Interviewer: What is the target?

Designer: An ArsR-type helix-turn-helix domain protein, here paired with a nanobody. All structures, gains, losses and ties we discuss are computed rather than measured.

Interviewer: The target sequence is: MNAMDVALICKALGDANRLEIVQMLSDGEKCGCKLLERFEITQPTLSHHMKILVGCGLVNDRKEGKWHHYSLNCETLMNYKHFIESLTCLGCGDGDCCK

The starting nanobody is: QVQLVESGGGLVQAGGSLRLSCAASGRTSDIAAMGWFRQAPGKEREIVGAIMSVDSKTYYADSVRGRVTISRDYAQNTVYLQMNSLKPEDTAVYYCAAIDLDRGLSGWEEDDFAYWGQGTQVTVSS

Predicted starting complex, target first:
């Protein structure tokens, strides 16, 4: 996963509702109706958020008739976290400014 | 703000192969996915397949499954459609299209795609 991929994911996570949706999906697949119960937003607004999360690769959308079931893409999430974890300020001793 | 330019169309015999290219330029860092549509004379435009930016996950329509491969060159912002075992019914104008992250993705619907190329003609003779 490169910096361009990570930047796309960061843009998708740049919204408080989308961050909370990702948190809600951490314990398993949920239908759109269950996600709506958590938020004071409209169905079109939730649908918009889910399209963004699916578009960046973090969320899988499983359609069952007219129902949408959302789950996290664990491989994408793991790769994203690994890239973010590589961002460090351990090199502040030799002229670096992290202190 | 994204421009898409297709190339590689032309005339090919049935059973033959053809590779289409789509070069993206402009604000390409916000592209969530790129794909290919086609429209045969007198028919509705239909998806052929697509590829996601982040995980390279691909989608193929049932009508072409097993006969096409979508790949990409990240350095050149280019997506390819390799078509094999071509049939006369594959004759169509082929369009490159792209999904902007701000619009997002819901099941590879035509409405998900924000940017479109001008199209390239593919003709398969019997």
């Amino acid at each position: 996963m490169n910096a361009m991929d990570v930047a796309l994911i960061c843009k998708a996570l740049g919204d408080a509702n989308r961050l909370e949706i990702v948190q809600m999906l951490s314990d398993g697949e949920k239908c759109g109706c269950k996600l709506l119960e958590r938020f004071e937003i409209t169905q079109p607004t939730l649908s918009h958020h889910m399209k963004i999360l699916v578009g960046c690769g973090l969320v899988n959308d499983r359609k069952e008739g007219k129902w949408h079931h959302y789950s996290l893409n664990c491989e994408t999430l793991m790769n994203y976290k690994h890239f973010i974890e590589s961002l460090t300020c351990l090199g502040c001793g030799d002229g670096d400014c992290c202190k | 703000q994204v421009q898409l330019v297709e190339s590689g169309g032309g005339l090919v015999q049935a059973g033959g192969s053809l590779r289409l290219s789509c070069a993206a330029s402009g604000r390409t860092s916000d592209i969530a996915a790129m794909g290919w549509f086609r429209q045969a004379p007198g028919k509705e435009r239909e998806i052929v397949g697509a590829i996601m930016s982040v995980d390279s996950k691909t989608y193929y329509a049932d009508s072409v499954r097993g006969r096409v491969t979508i790949s990409r060159d990240y350095a050149q912002n280019t997506v390819y459609l390799q078509m094999n075992s071509l049939k006369p019914e594959d004759t169509a104008v082929y369009y490159c299209a792209a999904i902007d992250l701000d619009r997002g993705l819901s099941g590879w619907e035509e409405d998900d795609f924000a940017y479109w190329g001008q199209g390239t003609q593919v003709t398969v003779s019997s």

Where do they meet?

Designer: On a mostly helical surface around the target's L8, K11, I52 and G55. Binder L101 in CDR3 sits among these, CDR2 lies alongside, and CDR1 supplies a salt bridge. Numbering is sequential along each chain, with no antibody scheme, and swaps are always in the binder.

Interviewer: Our first reference is the starting design. Its D30 pairs with target K11, and its V54 rests against target D5, L8, I9 and C56. Is D30E+V54A tolerated without losing affinity?

Designer: No, predicted affinity falls sharply. No reliable pose emerges, so neither swap can be singled out, though alanine would offer less hydrophobic surface.

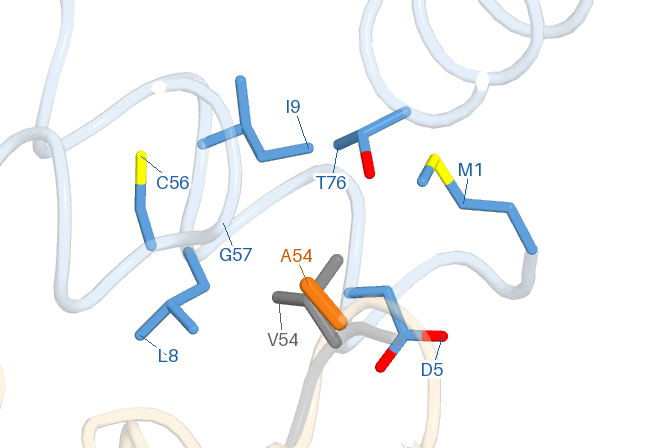
V54A near target D5, L8, I9 and C56, with the old side chain gray, the new orange and target residues blue. Each close-up shows one of several predicted models, with close polar atoms joined by dashes; the text goes by what most predictions agree on, which may be fewer bonds.

Interviewer: D30Q+L101G changes that salt bridge partner and the leucine contacting target L8, K11, A12, I52 and C56. How is the favourability of binding affected?

Designer: It is predicted to drop. Both replacements only graze the target, so losing the charge pair, the hydrophobic filling or both probably explains it.

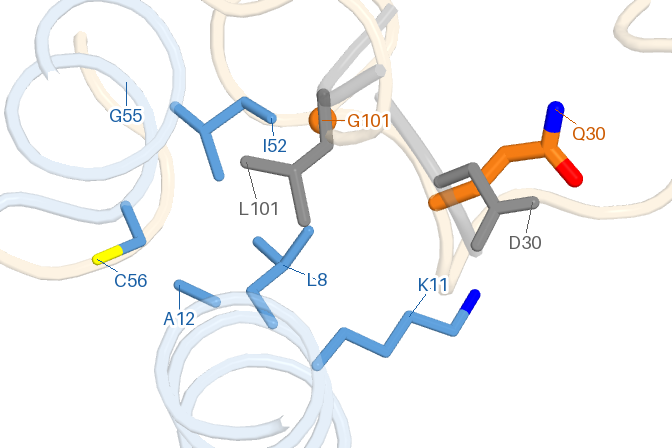
D30Q+L101G with target L8, K11, A12 and I52.

Interviewer: Binder M52 lies against target G55. Does M52Q give the target a stronger partner?

Designer: An equivalent one, as modelled, so the reference stays. Glutamine hydrogen-bonds to the backbone of target V54, perhaps an even trade for the lost packing.

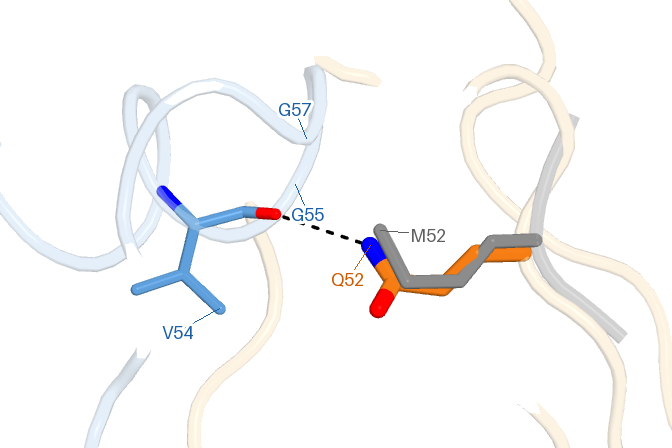
M52Q beside target V54, G55 and G57.

Interviewer: Binder S53 just brushes target D5 and L8. Is M52Q+S53R likely to harm binding?

Designer: No, it is predicted to help, and becomes the reference. R53 forms a salt bridge with target D5, hydrogen-bonds to M4's backbone and leans on L8, although binder V54 loses target L8 and I9. Since M52Q alone is neutral, arginine probably drives the gain.

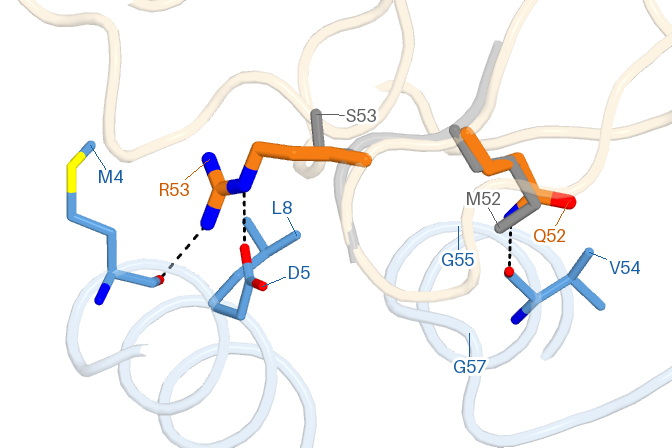
M52Q+S53R with target M4, D5, L8 and V54.

Interviewer: Binder S29 skims target M4 and L8, and binder G104 skims target K51 and I52. Would S29M+G104T be a step backward?

Designer: Yes, predicted binding worsens greatly. M29 stays peripheral. T104 presses against target K51 and I52, while binder L105 loses its backbone bond to K51 and its contact with target V54. Threonine may distort CDR3.

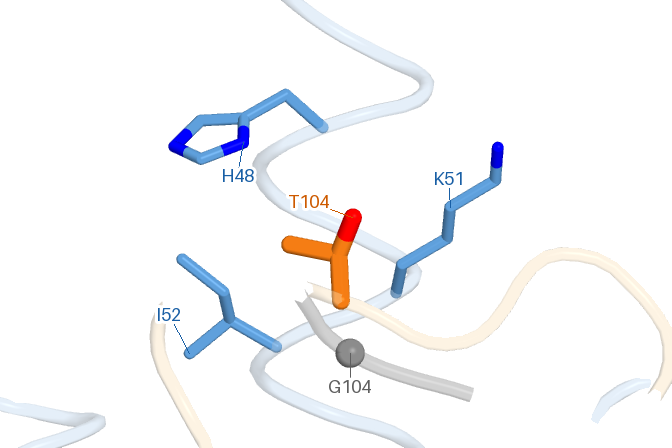
G104T beside target H48, K51 and I52.

Interviewer: Binder D55 hydrogen-bonds to target N73. Does D55T retain less affinity?

Designer: No, it is predicted to hold more, and becomes the reference. T55 settles against target G57, and binder Q52 gains a bond to target G55's backbone. A compact, neutral side chain may seat CDR2 better.

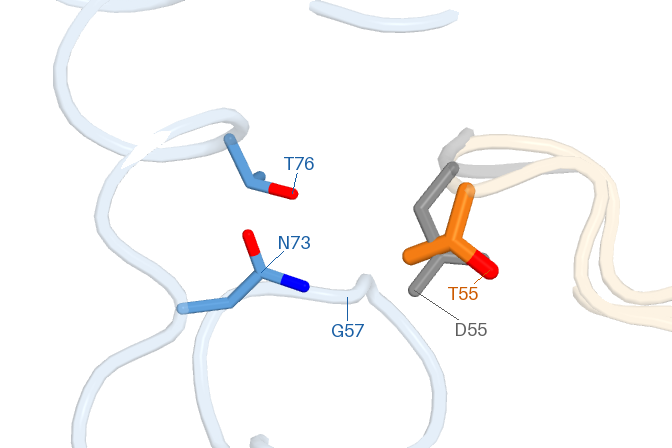
D55T with target G57, N73 and T76.

Interviewer: Binder I31 hardly reaches target L8. Is I31T tolerated?

Designer: Yes, with predicted affinity unchanged, so the reference stands. Threonine is equally marginal, and its similar branching may preserve the loop.

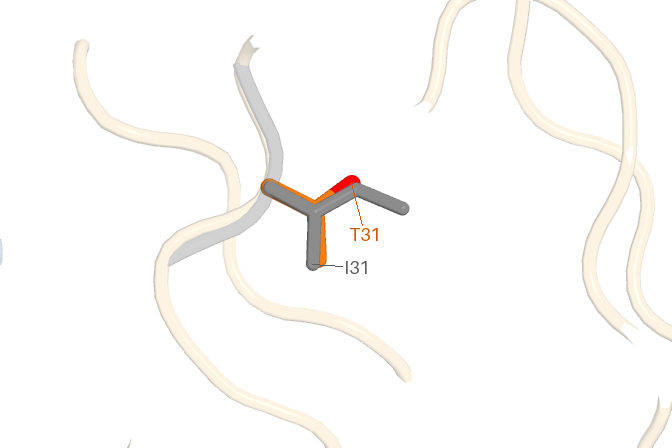
I31T, with no target residue close enough to draw.

Interviewer: Binder A32 contacts target G55, and binder V54 contacts target D5 and C56. What does A32Y+V54K do to the favourability of binding?

Designer: It plunges in the prediction, and the pose becomes uncertain. Tyrosine might crowd the interface, or lysine might bury a charge.

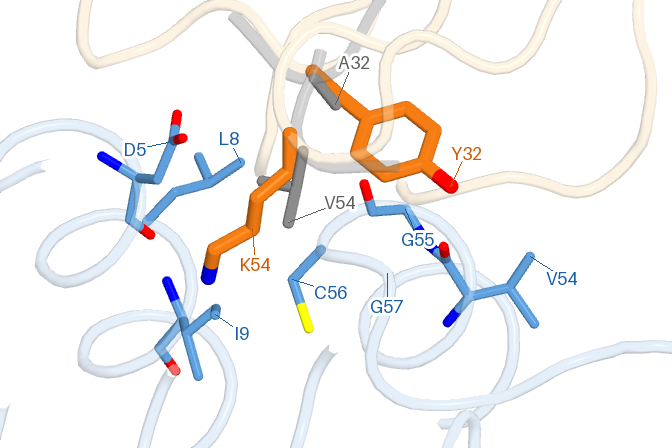
A32Y+V54K laid onto the earlier design's pose, with target D5, L8, G55 and C56.

Interviewer: Binder L101 nestles among target L8, K11, A12, I52, G55 and C56, with binder G104 near target K51. Does L101F+G104A make a stronger partner?

Designer: A much weaker one, by prediction. F101 keeps only target L8, K11 and I52. A104 meets target K51, but binder L105 loses its backbone bond there. The ring may fit poorly, or the loop may need glycine.

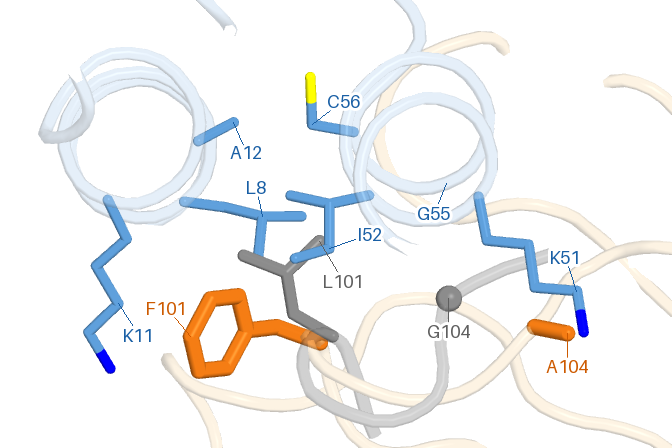
L101F+G104A with target L8, K11, K51 and I52.

Interviewer: Binder Q52 bonds to the backbone of target V54 and G55, while binder R53 engages target M4, D5 and L8. Is Q52M+R53S likely to be harmful?

Designer: Yes, harm is predicted. The restored residues make only glancing contact, and binder V54 regaining target L8 apparently cannot replace the polar bonds.

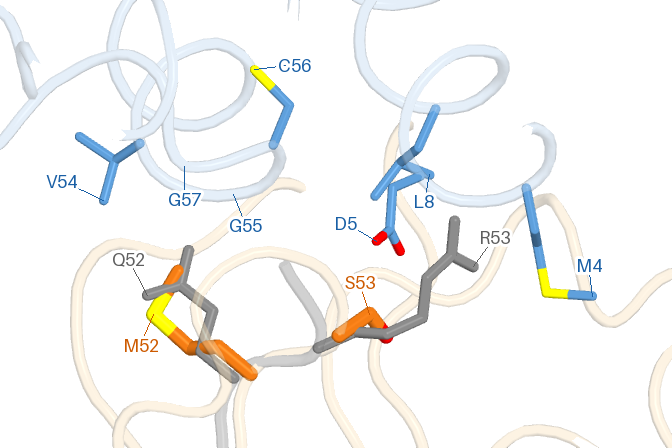
Q52M+R53S with target M4, D5, V54 and G55.

Interviewer: Binder D30 pairs with target K11. Binder S106 touches target K51 and bonds through its backbone to target K63. Would D30Y+S106W be a step backward?

Designer: Yes, modelled binding worsens. Y30 lies against target K11, and W106 against target K51 and H68, but the added bulk seemingly cannot make up for the lost salt bridge and hydrogen bond.

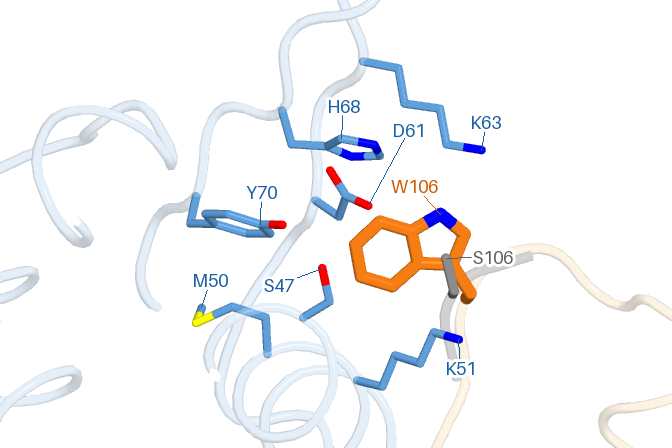
S106W near target K51, K63 and H68.

Interviewer: T55H+S106D changes that serine and the threonine against target G57. Does it retain less affinity?

Designer: Yes, less is predicted. H55 leaves target G57, merely brushing N73 and T76. D106 pairs with target K63 but approaches the target's negative D61, so repulsion may offset the attraction.

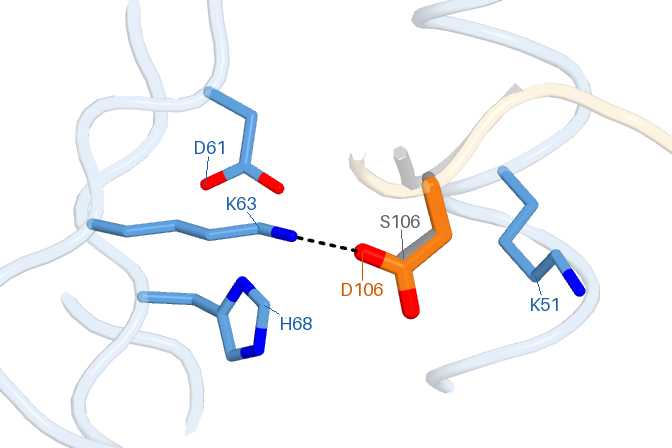
S106D with target K51, D61 and K63.

Interviewer: Is S29Y+L101R, changing the peripheral serine and the central leucine, tolerated?

Designer: No, the predicted affinity loss is large. Y29 reaches target M4, but R101 keeps only target L8 and K11, placing a positive charge beside that lysine. Repulsion and lost packing are plausible causes.

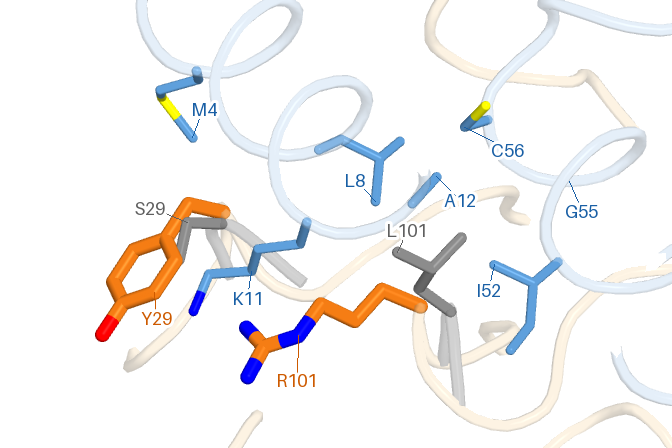
S29Y+L101R with target M4, L8, K11 and I52.

Interviewer: Binder T55 rests on target G57, and binder R103 grazes target K51. How does T55Q+R103F affect the favourability of binding?

Designer: The computed value goes far down. Q55 keeps target G57 and adds a bond to its backbone, while F103 stays marginal. These contacts don't explain the loss.

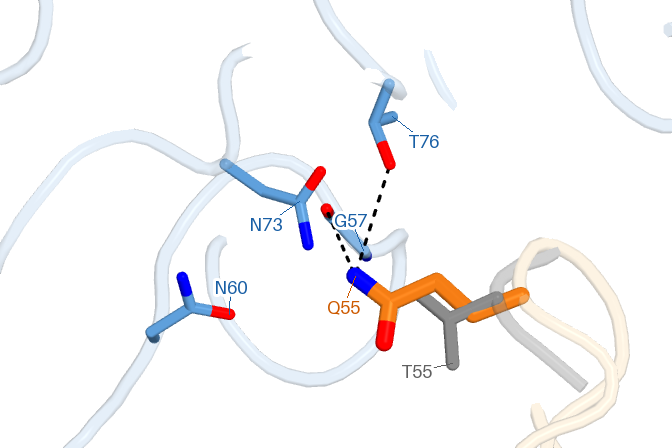
T55Q with target G57, N60, N73 and T76.

Interviewer: Binder S29 lightly touches target M4 and L8. Does S29K give a stronger partner?

Designer: An equivalent one is predicted, so the reference stays. Lysine is just as peripheral, probably facing solvent.

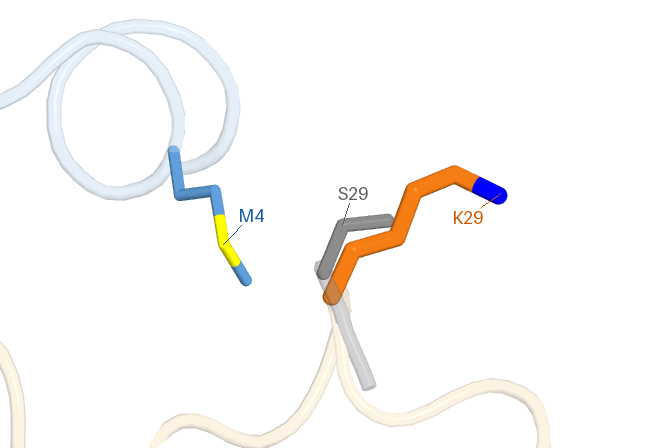
S29K near target M4.

Interviewer: Back to binder I31, at the fringe of target L8. Is I31A likely to be harmful?

Designer: Yes, according to the prediction. Alanine's contact is similarly faint. Binder R72 gains a salt bridge with target D5, while binder L101 loses target G55. Since threonine is tolerated, a branched side chain may brace the loops.

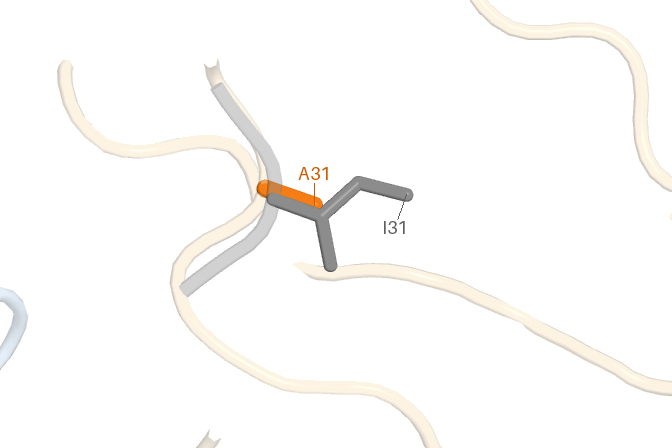
I31A, with no target residue within drawing range.

Interviewer: Binder R103 and G104 both skim target K51. Would R103L+G104P be a step backward?

Designer: Yes, a large one as modelled. L103 bonds backbone to backbone with target K51 and contacts target V54 and G55, but P104 finds no stable contact, and binder L101 loses target L8 and K11. Rigid proline may reshape CDR3.

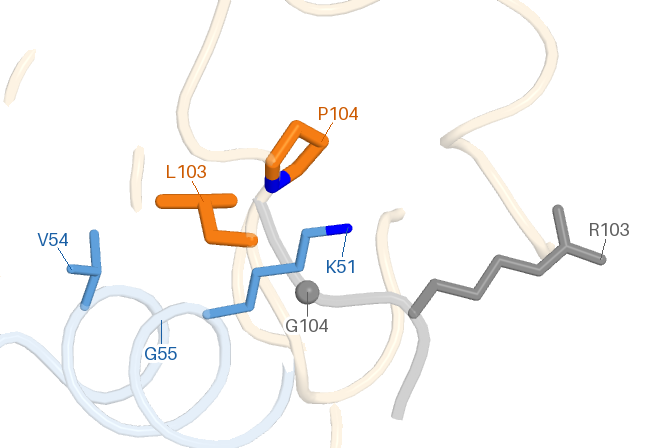
R103L+G104P with target K51, V54 and G55, the old binder laid onto the new pose.

Interviewer: Binder A32 sits against target G55, and binder G107 is just within reach of target K63. Does A32I+G107D retain less affinity?

Designer: No, it is predicted to hold more, and becomes the reference. I32 spans target L8 and G55, and D107 forms a salt bridge with target K63, though binder L101 loses target G55 and C56. Either swap could account for the gain.

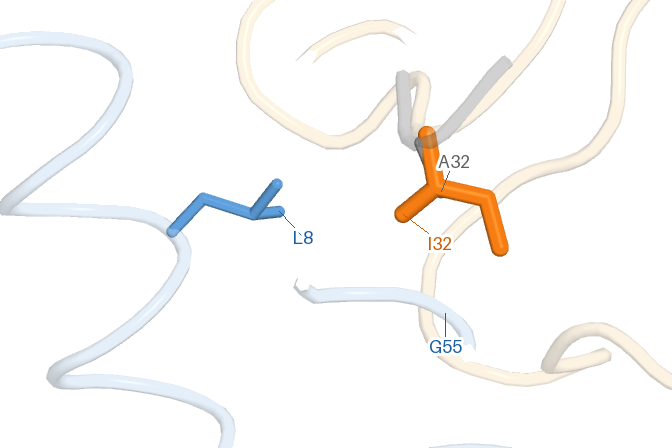
A32I with target L8 and G55.

Interviewer: Which design is best overall?

Designer: That one, carrying A32I+M52Q+S53R+D55T+G107D. It is predicted to bind far better than the start, with a confidently modelled interface.

Its sequence is: QVQLVESGGGLVQAGGSLRLSCAASGRTSDIIAMGWFRQAPGKEREIVGAIQRVTSKTYYADSVRGRVTISRDYAQNTVYLQMNSLKPEDTAVYYCAAIDLDRGLSDWEEDDFAYWGQGTQVTVSS

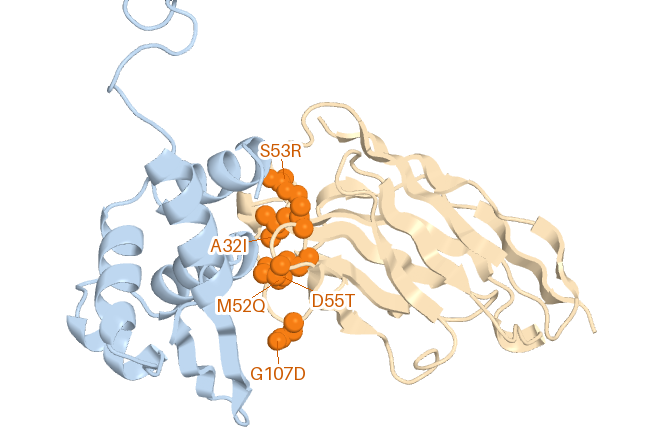
The final complex, target pale blue and binder pale orange, with side chains changed from the start as orange spheres.

Interviewer: So what does this target want from a binder?

Designer: The predictions favor an aliphatic centre: binder L101 and I32 around target L8, binder V54 against target C56, and binder L105 against target V54. Around it they favor complementary charges, with binder D30, R53 and D107 meeting target K11, D5 and K63. Binder Q52, L105 and S106 add hydrogen bonds involving backbone, and compact T55 suits target G57. Binder position 31 seems to need a branched side chain, while 29 accepts lysine.

They argue against replacing binder D30, V54, L101 or the flexible G104, and against putting like charges near target K11 or D61. Those warnings come from paired swaps, so individual blame remains uncertain.